# Designing a minibinder against a Cellulomonas acyl carrier protein

The target is an acyl carrier protein from Cellulomonas, a member of a family that ferries acyl intermediates between enzymes.

Target sequence: MTAQDVTRHGPGTGPEEIRAVVLRYLARYVDDVAVLDRERLISDGWLDSLAAIGLVAHLERSFGLEVGDEDLELTNFDSLDAVTALVVRKLAG

The starting design is a helical minibinder of 68 residues.

Starting sequence: SKFWRKYEKMMKLFSPVPREVQERFREFVEEIEELIVEEEFSEEEFLELFEERNEELMEELEEELEEQ

The target's site centres on a helical stretch from S49 to R61, with hydrophobic L50, A52, I53, V56 and A57 followed by polar H58, E60 and R61. Its I42, L72, L74 and F77 add nonpolar surface, and its E66 and D69 add negative charge. The binder approaches mainly with helices 1 and 3.

All structures and changes in binding come from computation, and none has been checked by experiment. Mutations always refer to the binder. Each variant is made from, and compared with, the best design so far, called the incumbent.

## K9R and F14I

With K9R and F14I, predicted affinity is much lower. In helix 1 of the starting design, K9 rests on target L72, while F14 lies among target I42, A52, E73, L74 and F77. The variant has no reliable binding pose. Isoleucine may be too small to replace the ring, although the two mutations are not separated here.

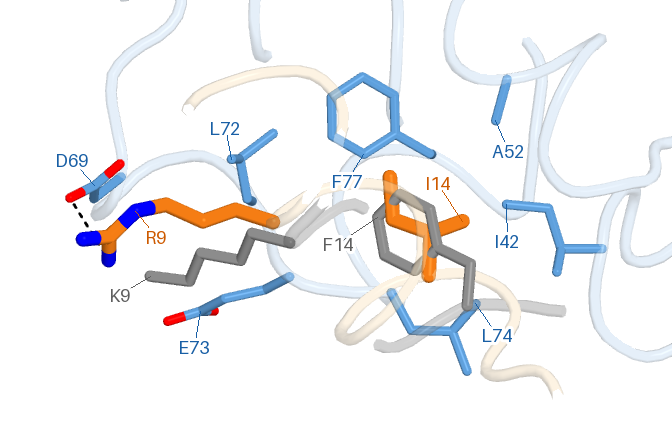
F14I and K9R near target I42, L72, L74 and F77, with old side chains gray, new ones orange and target residues blue. The close-ups each come from a single predicted structure, whose polar contacts are dashed; the description keeps to bonds found in a majority of the models.

## F14R and M58F

The F14R and M58F variant ranks far lower and cannot be placed with confidence. Arginine would bring charge into the largely nonpolar surroundings of binder F14. In helix 3, phenylalanine replaces a flexible methionine that lies against target L50.

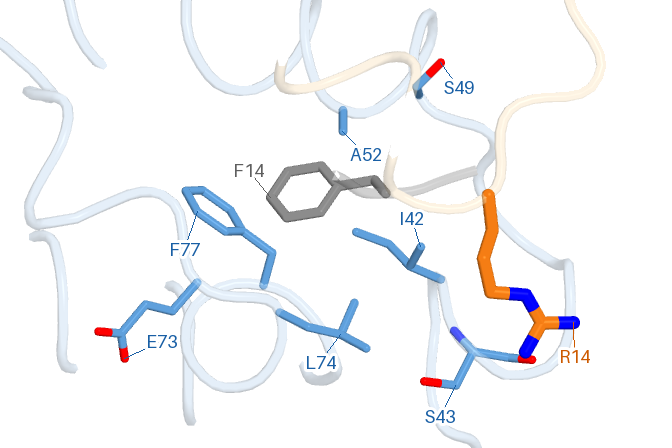
F14R, laid onto the incumbent's pose, with target I42, A52, L74 and F77.

## K9R and L57F

Together, K9R and L57F are predicted to stabilize the complex, and this variant becomes the incumbent. Binder R9 keeps the contact with target L72 and adds a salt bridge to target D69, plausibly through arginine's longer reach. Position 57 in helix 3 has no consistent target contact with either residue, though an indirect contribution remains possible. The earlier loss with K9R now points toward F14I.

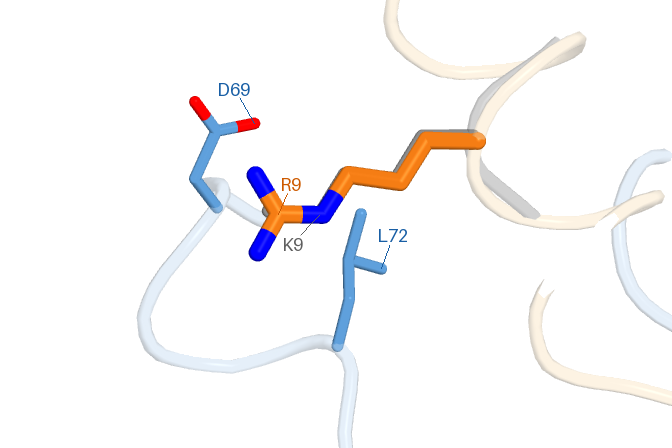
K9R beside target D69 and L72.

## Y7V, R9Y, M10E and E55Y

Predicted affinity is far lower for Y7V, R9Y, M10E and E55Y, and no dependable pose emerges. In the incumbent, M10 sits against target A52, I53, V56 and L72, a poor environment for a carboxylate. The variant also shrinks Y7, which touches target I53, and removes the charges facing target D69 and R28.

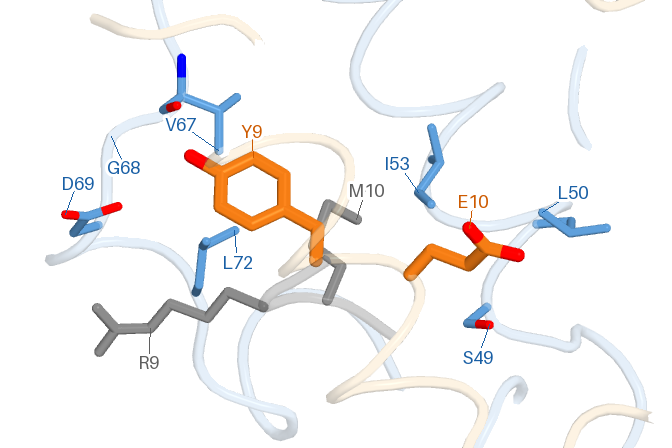
R9Y and M10E, laid onto the incumbent's pose, near target I53, D69 and L72.

## L47V and E48L

L47V with E48L ranks about level with the incumbent, which is retained. In helix 3, valine keeps leucine's contacts with target A57 and R61 but no longer reaches target E60. Binder L48 lies against target R61 as the glutamate did, while binder E51 slips off target A57. This edge appears to tolerate some aliphatic substitution.

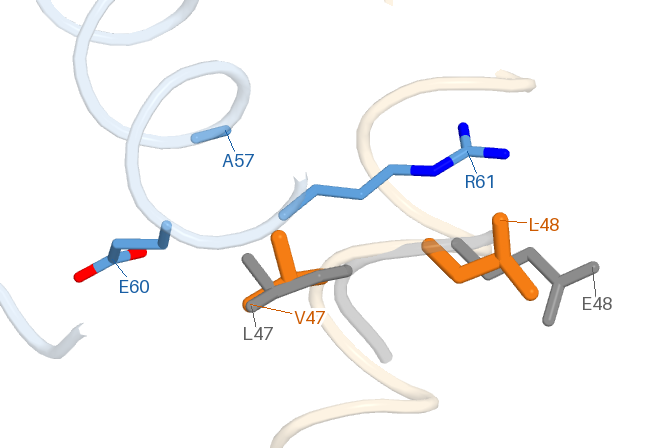
L47V and E48L with target A57, E60 and R61.

## L13I, V17L, L47F and E48S

The combination of L13I, V17L, L47F and E48S is predicted to destabilize the complex severely. Before mutation, binder L13 touches target L72, loop residue V17 grazes target S49 and L50, and binder L47 and E48 meet target R61. The larger side chains may crowd the interface, but without a credible pose the cause stays open.

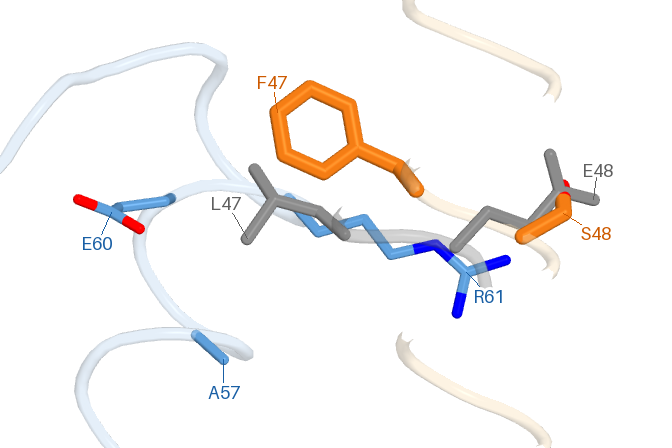
L47F and E48S, laid onto the incumbent's pose, beside target A57, E60 and R61.

## K6A, F14L, E48D and E51Y

A variant carrying K6A, F14L, E48D and E51Y ranks far lower, with its placement unresolved. The incumbent's K6 pairs with target E60 and hydrogen-bonds to the backbone of target V67. Its E51 bonds to target H58 and pairs with target R61. Both salt bridges become impossible, and leucine removes the ring at binder position 14.

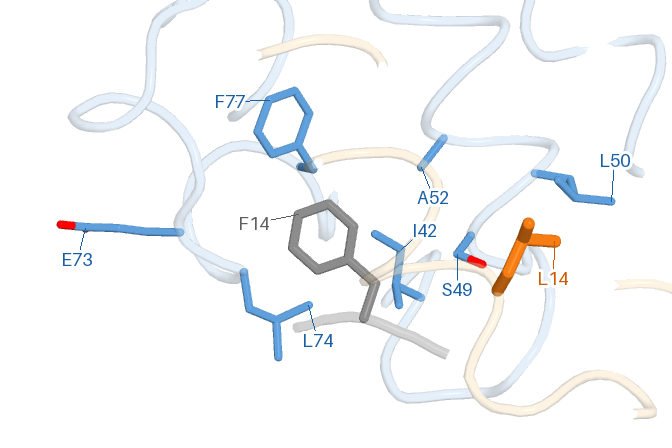
F14L, laid onto the incumbent's pose, among target I42, A52, L74 and F77.

## V21L and E51N

For V21L and E51N, predicted affinity is much lower. Short, neutral N51 only brushes target Y25, G54 and H58, giving up the hydrogen bond to H58 and the salt bridge to R61. Binder L47 also leaves target A57 and E60. In helix 2, position 21 loses a marginal contact with target L50. The lost glutamate is the likelier cause, though it is not tested alone.

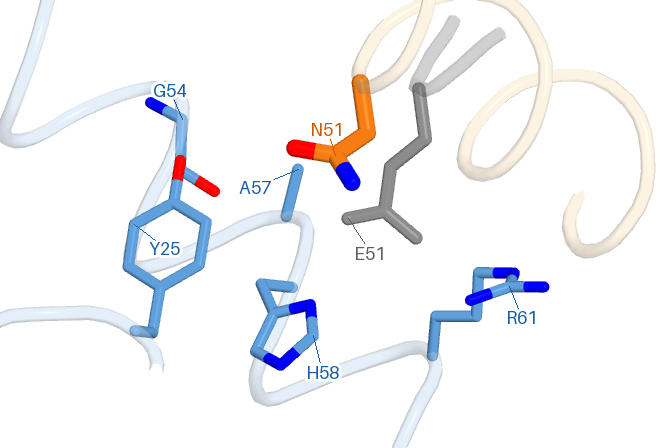
E51N with target Y25, G54, H58 and R61.

## K6Y, M10W, S15Y and V17K

K6Y, M10W, S15Y and V17K together rank far below the incumbent and yield no trustworthy pose. Tyrosine cannot reproduce the salt bridge to target E60, and tryptophan may overfill the space beside target A52 and I53. The loop also changes at binder S15, which touches target D48 and hydrogen-bonds through its backbone to target S49.

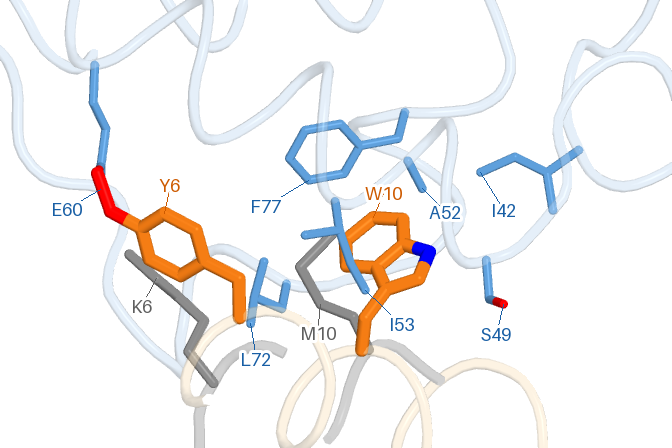
M10W and K6Y near target A52, I53, E60 and L72.

## M10Q, F14H, V21A and F25Y

Introducing M10Q, F14H, V21A and F25Y is predicted to destabilize the complex greatly, leaving its geometry uncertain. Binder M10, F14 and F25, the last lying on target L50 and I53, all become more polar. Burying polar groups without partners is costly, which may explain the loss.

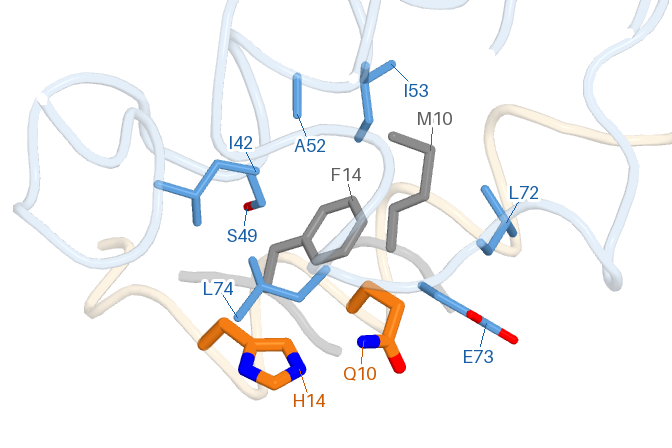
F14H and M10Q, laid onto the incumbent's pose, with target I42, A52, I53 and L74.

## K6M, R9V, L13F and E55R

Predicted affinity is again much lower with K6M, R9V, L13F and E55R, and no convincing pose is found. Helix 1 loses the positive charges that pair with target E60 and D69, and gains bulk beside target L72. Binder R55 might also repel target R28.

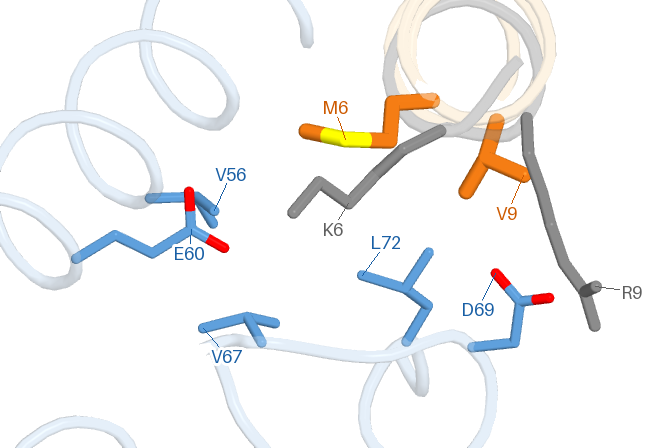
K6M and R9V, laid onto the incumbent's pose, near target E60, V67, D69 and L72.

## F50Y and E51N

The pair F50Y and E51N ranks far lower, without a reliable pose. Tyrosine adds a hydroxyl to a ring that rests on target I53 and A57, while asparagine removes the charge facing target R61. Both variants containing E51N lose heavily, so the effect of F50Y itself is unclear.

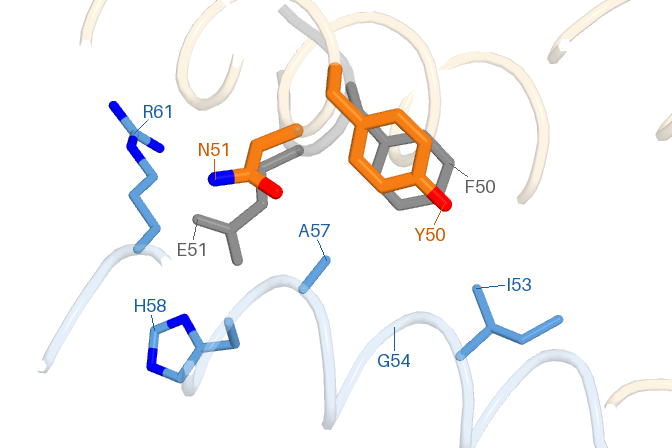
E51N and F50Y, laid onto the incumbent's pose, with target I53, A57, H58 and R61.

## I36A, E43R, N54L and L65A

With I36A, E43R, N54L and L65A, predicted affinity is higher, and the variant becomes the incumbent. Binder position 43 previously had no steady partner. As arginine it forms a salt bridge with target E60 and lies against target E66. Binder N54 only skimmed target G54, whereas leucine packs against target I53.

Binder S15 and M58 gain contacts with target S49 and A51, respectively, while binder E51 stops packing against target R61 but keeps the salt bridge. Neither new alanine makes steady target contact. Better charge matching and hydrophobic coverage are plausible explanations, but their shares are unknown.

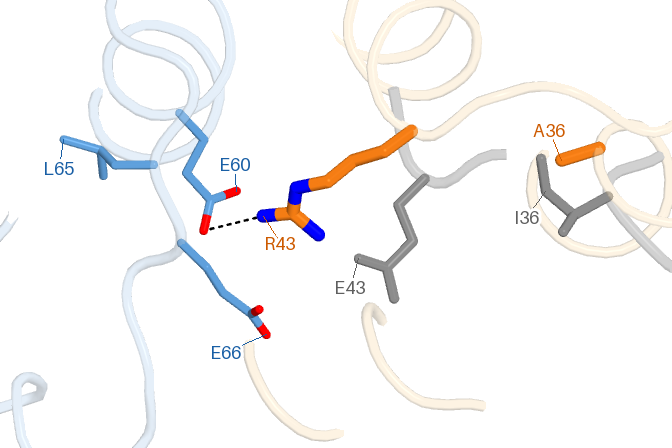
E43R and I36A, shown with target E60, L65 and E66.

## F14A, F25L, E48Q and E51Q

This set, F14A, F25L, E48Q and E51Q, is predicted to destabilize the complex markedly. Binder A14 touches only target D48 and S49, leaving the ring's hydrophobic site, and binder L25 keeps target L50 but loses I53. Both glutamines still meet target R61, Q51 through a hydrogen bond, but neither can form a salt bridge. New helix 1 contacts with target L72 and F77 apparently do not compensate.

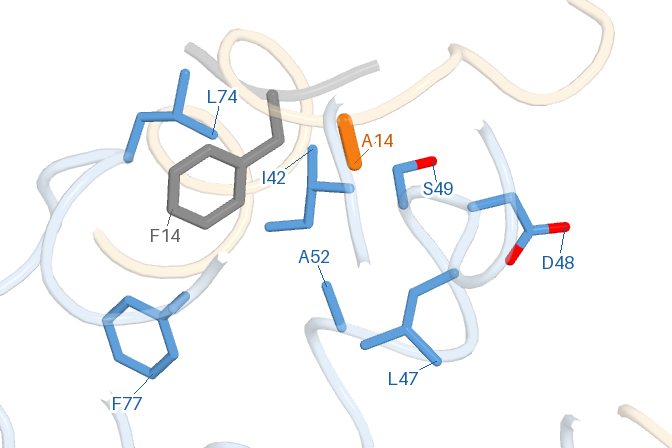
F14A with target I42, D48, S49, L74 and F77.

## M10L, F14V, S15H and M58Y

The M10L, F14V, S15H and M58Y variant ranks lower. Binder L10 loses target V56. Binder V14 keeps target I42 and meets D48 and S49, but misses A52, E73, L74 and F77. Binder H15 lacks the backbone hydrogen bond to target S49, and binder K2 loses its salt bridge to target E66. Binder Y58 adds hydrogen bonds to target D48 and the A51 backbone, which may soften the loss.

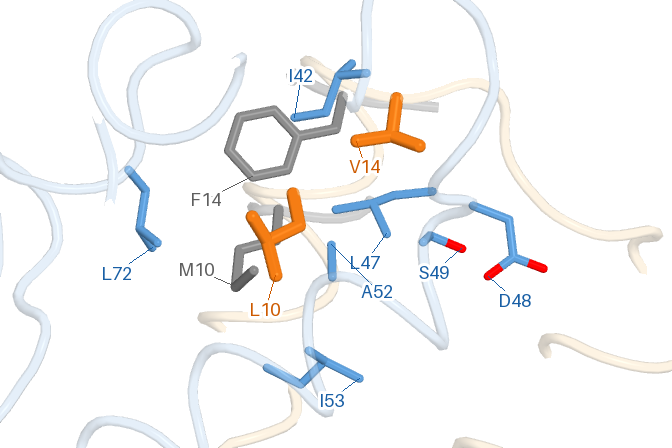
F14V and M10L near target I42, S49, A52, I53 and L72.

## F3R and S42N

F3R and S42N leave predicted affinity essentially unchanged, so the incumbent stays. Binder F3 scarcely reaches target E60, whereas R3 forms a salt bridge with it. However, binder R43 gives up target E60 and E66 and bonds to the target's L65 backbone instead. One bridge seems simply to replace another. Binder loop position 42 makes no steady target contact in either form.

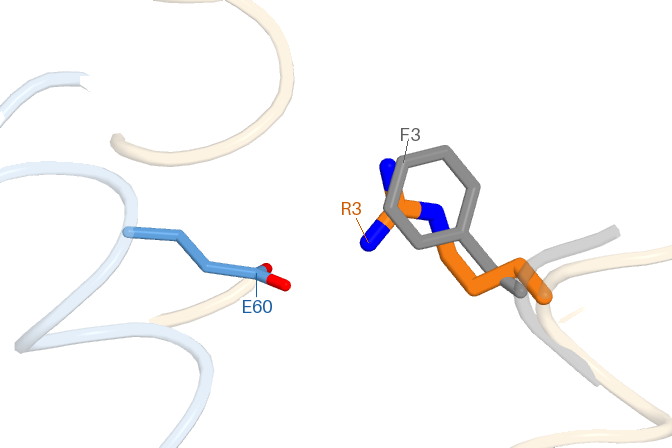
F3R beside target E60.

## L47M, E48Y, L54I and L61F

Combining L47M, E48Y, L54I and L61F gives much lower predicted affinity. Binder M47 retains only target A57, losing E60 and R61, and binder Y48 touches target R61 without the former salt bridge. Binder I54 keeps target I53 and adds G54, and binder F61 settles against target L50. Weaker engagement around target R61 may outweigh these gains, although the earlier tolerance of E48L argues against blaming the lost charge alone.

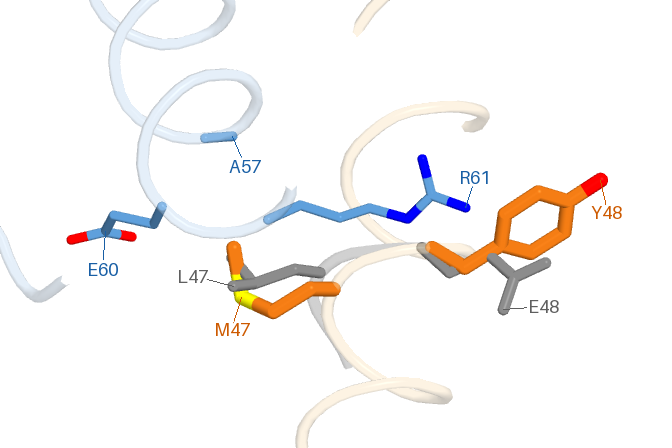
L47M and E48Y with target A57, E60 and R61.

## What the predictions favor

The best design carries K9R, I36A, E43R, N54L, L57F and L65A. It ranks far above the start and has a confidently modelled interface.

Final sequence: SKFWRKYERMMKLFSPVPREVQERFREFVEEIEELAVEEEFSREEFLELFEERLEEFMEELEEEAEEQ

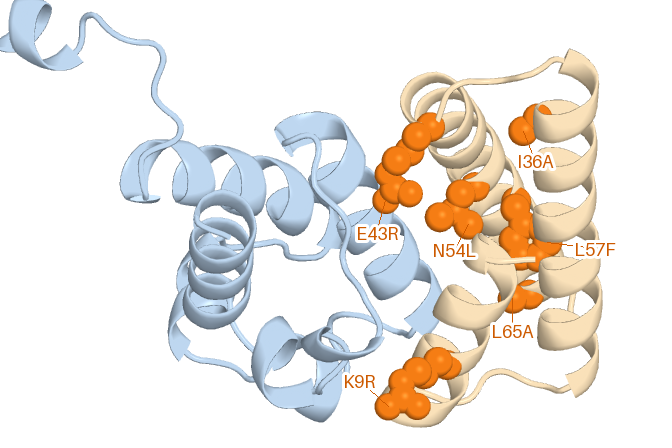
The final complex, with the target pale blue, the binder pale orange and side chains that differ from the start as orange spheres.

The predictions favor a hydrophobic centre. Binder F14 covers target I42, A52, L74 and F77, and every variant replacing it ranks lower, though always alongside other mutations. Flexible M10 fits against target V56 and L72, while binder Y7, F25, F50 and L54 surround target I53. Binder M58 covers target L50, and small S15 holds the loop against target S49.

Around this centre, the predictions favor complementary charge: binder K2, K6 and R43 facing target E60 and E66, and binder E51 facing target H58 and R61. Binder R9 rests on target L72, but its bridge to D69 is not steady in the final model. Positions 47 and 48 accept some aliphatic change.

The changes to avoid, on this evidence, are removing the ring at binder position 14, putting polar or bulky groups at position 10, and neutralizing positions 6 or 51. An extra salt bridge appears to offer little if it displaces an existing one.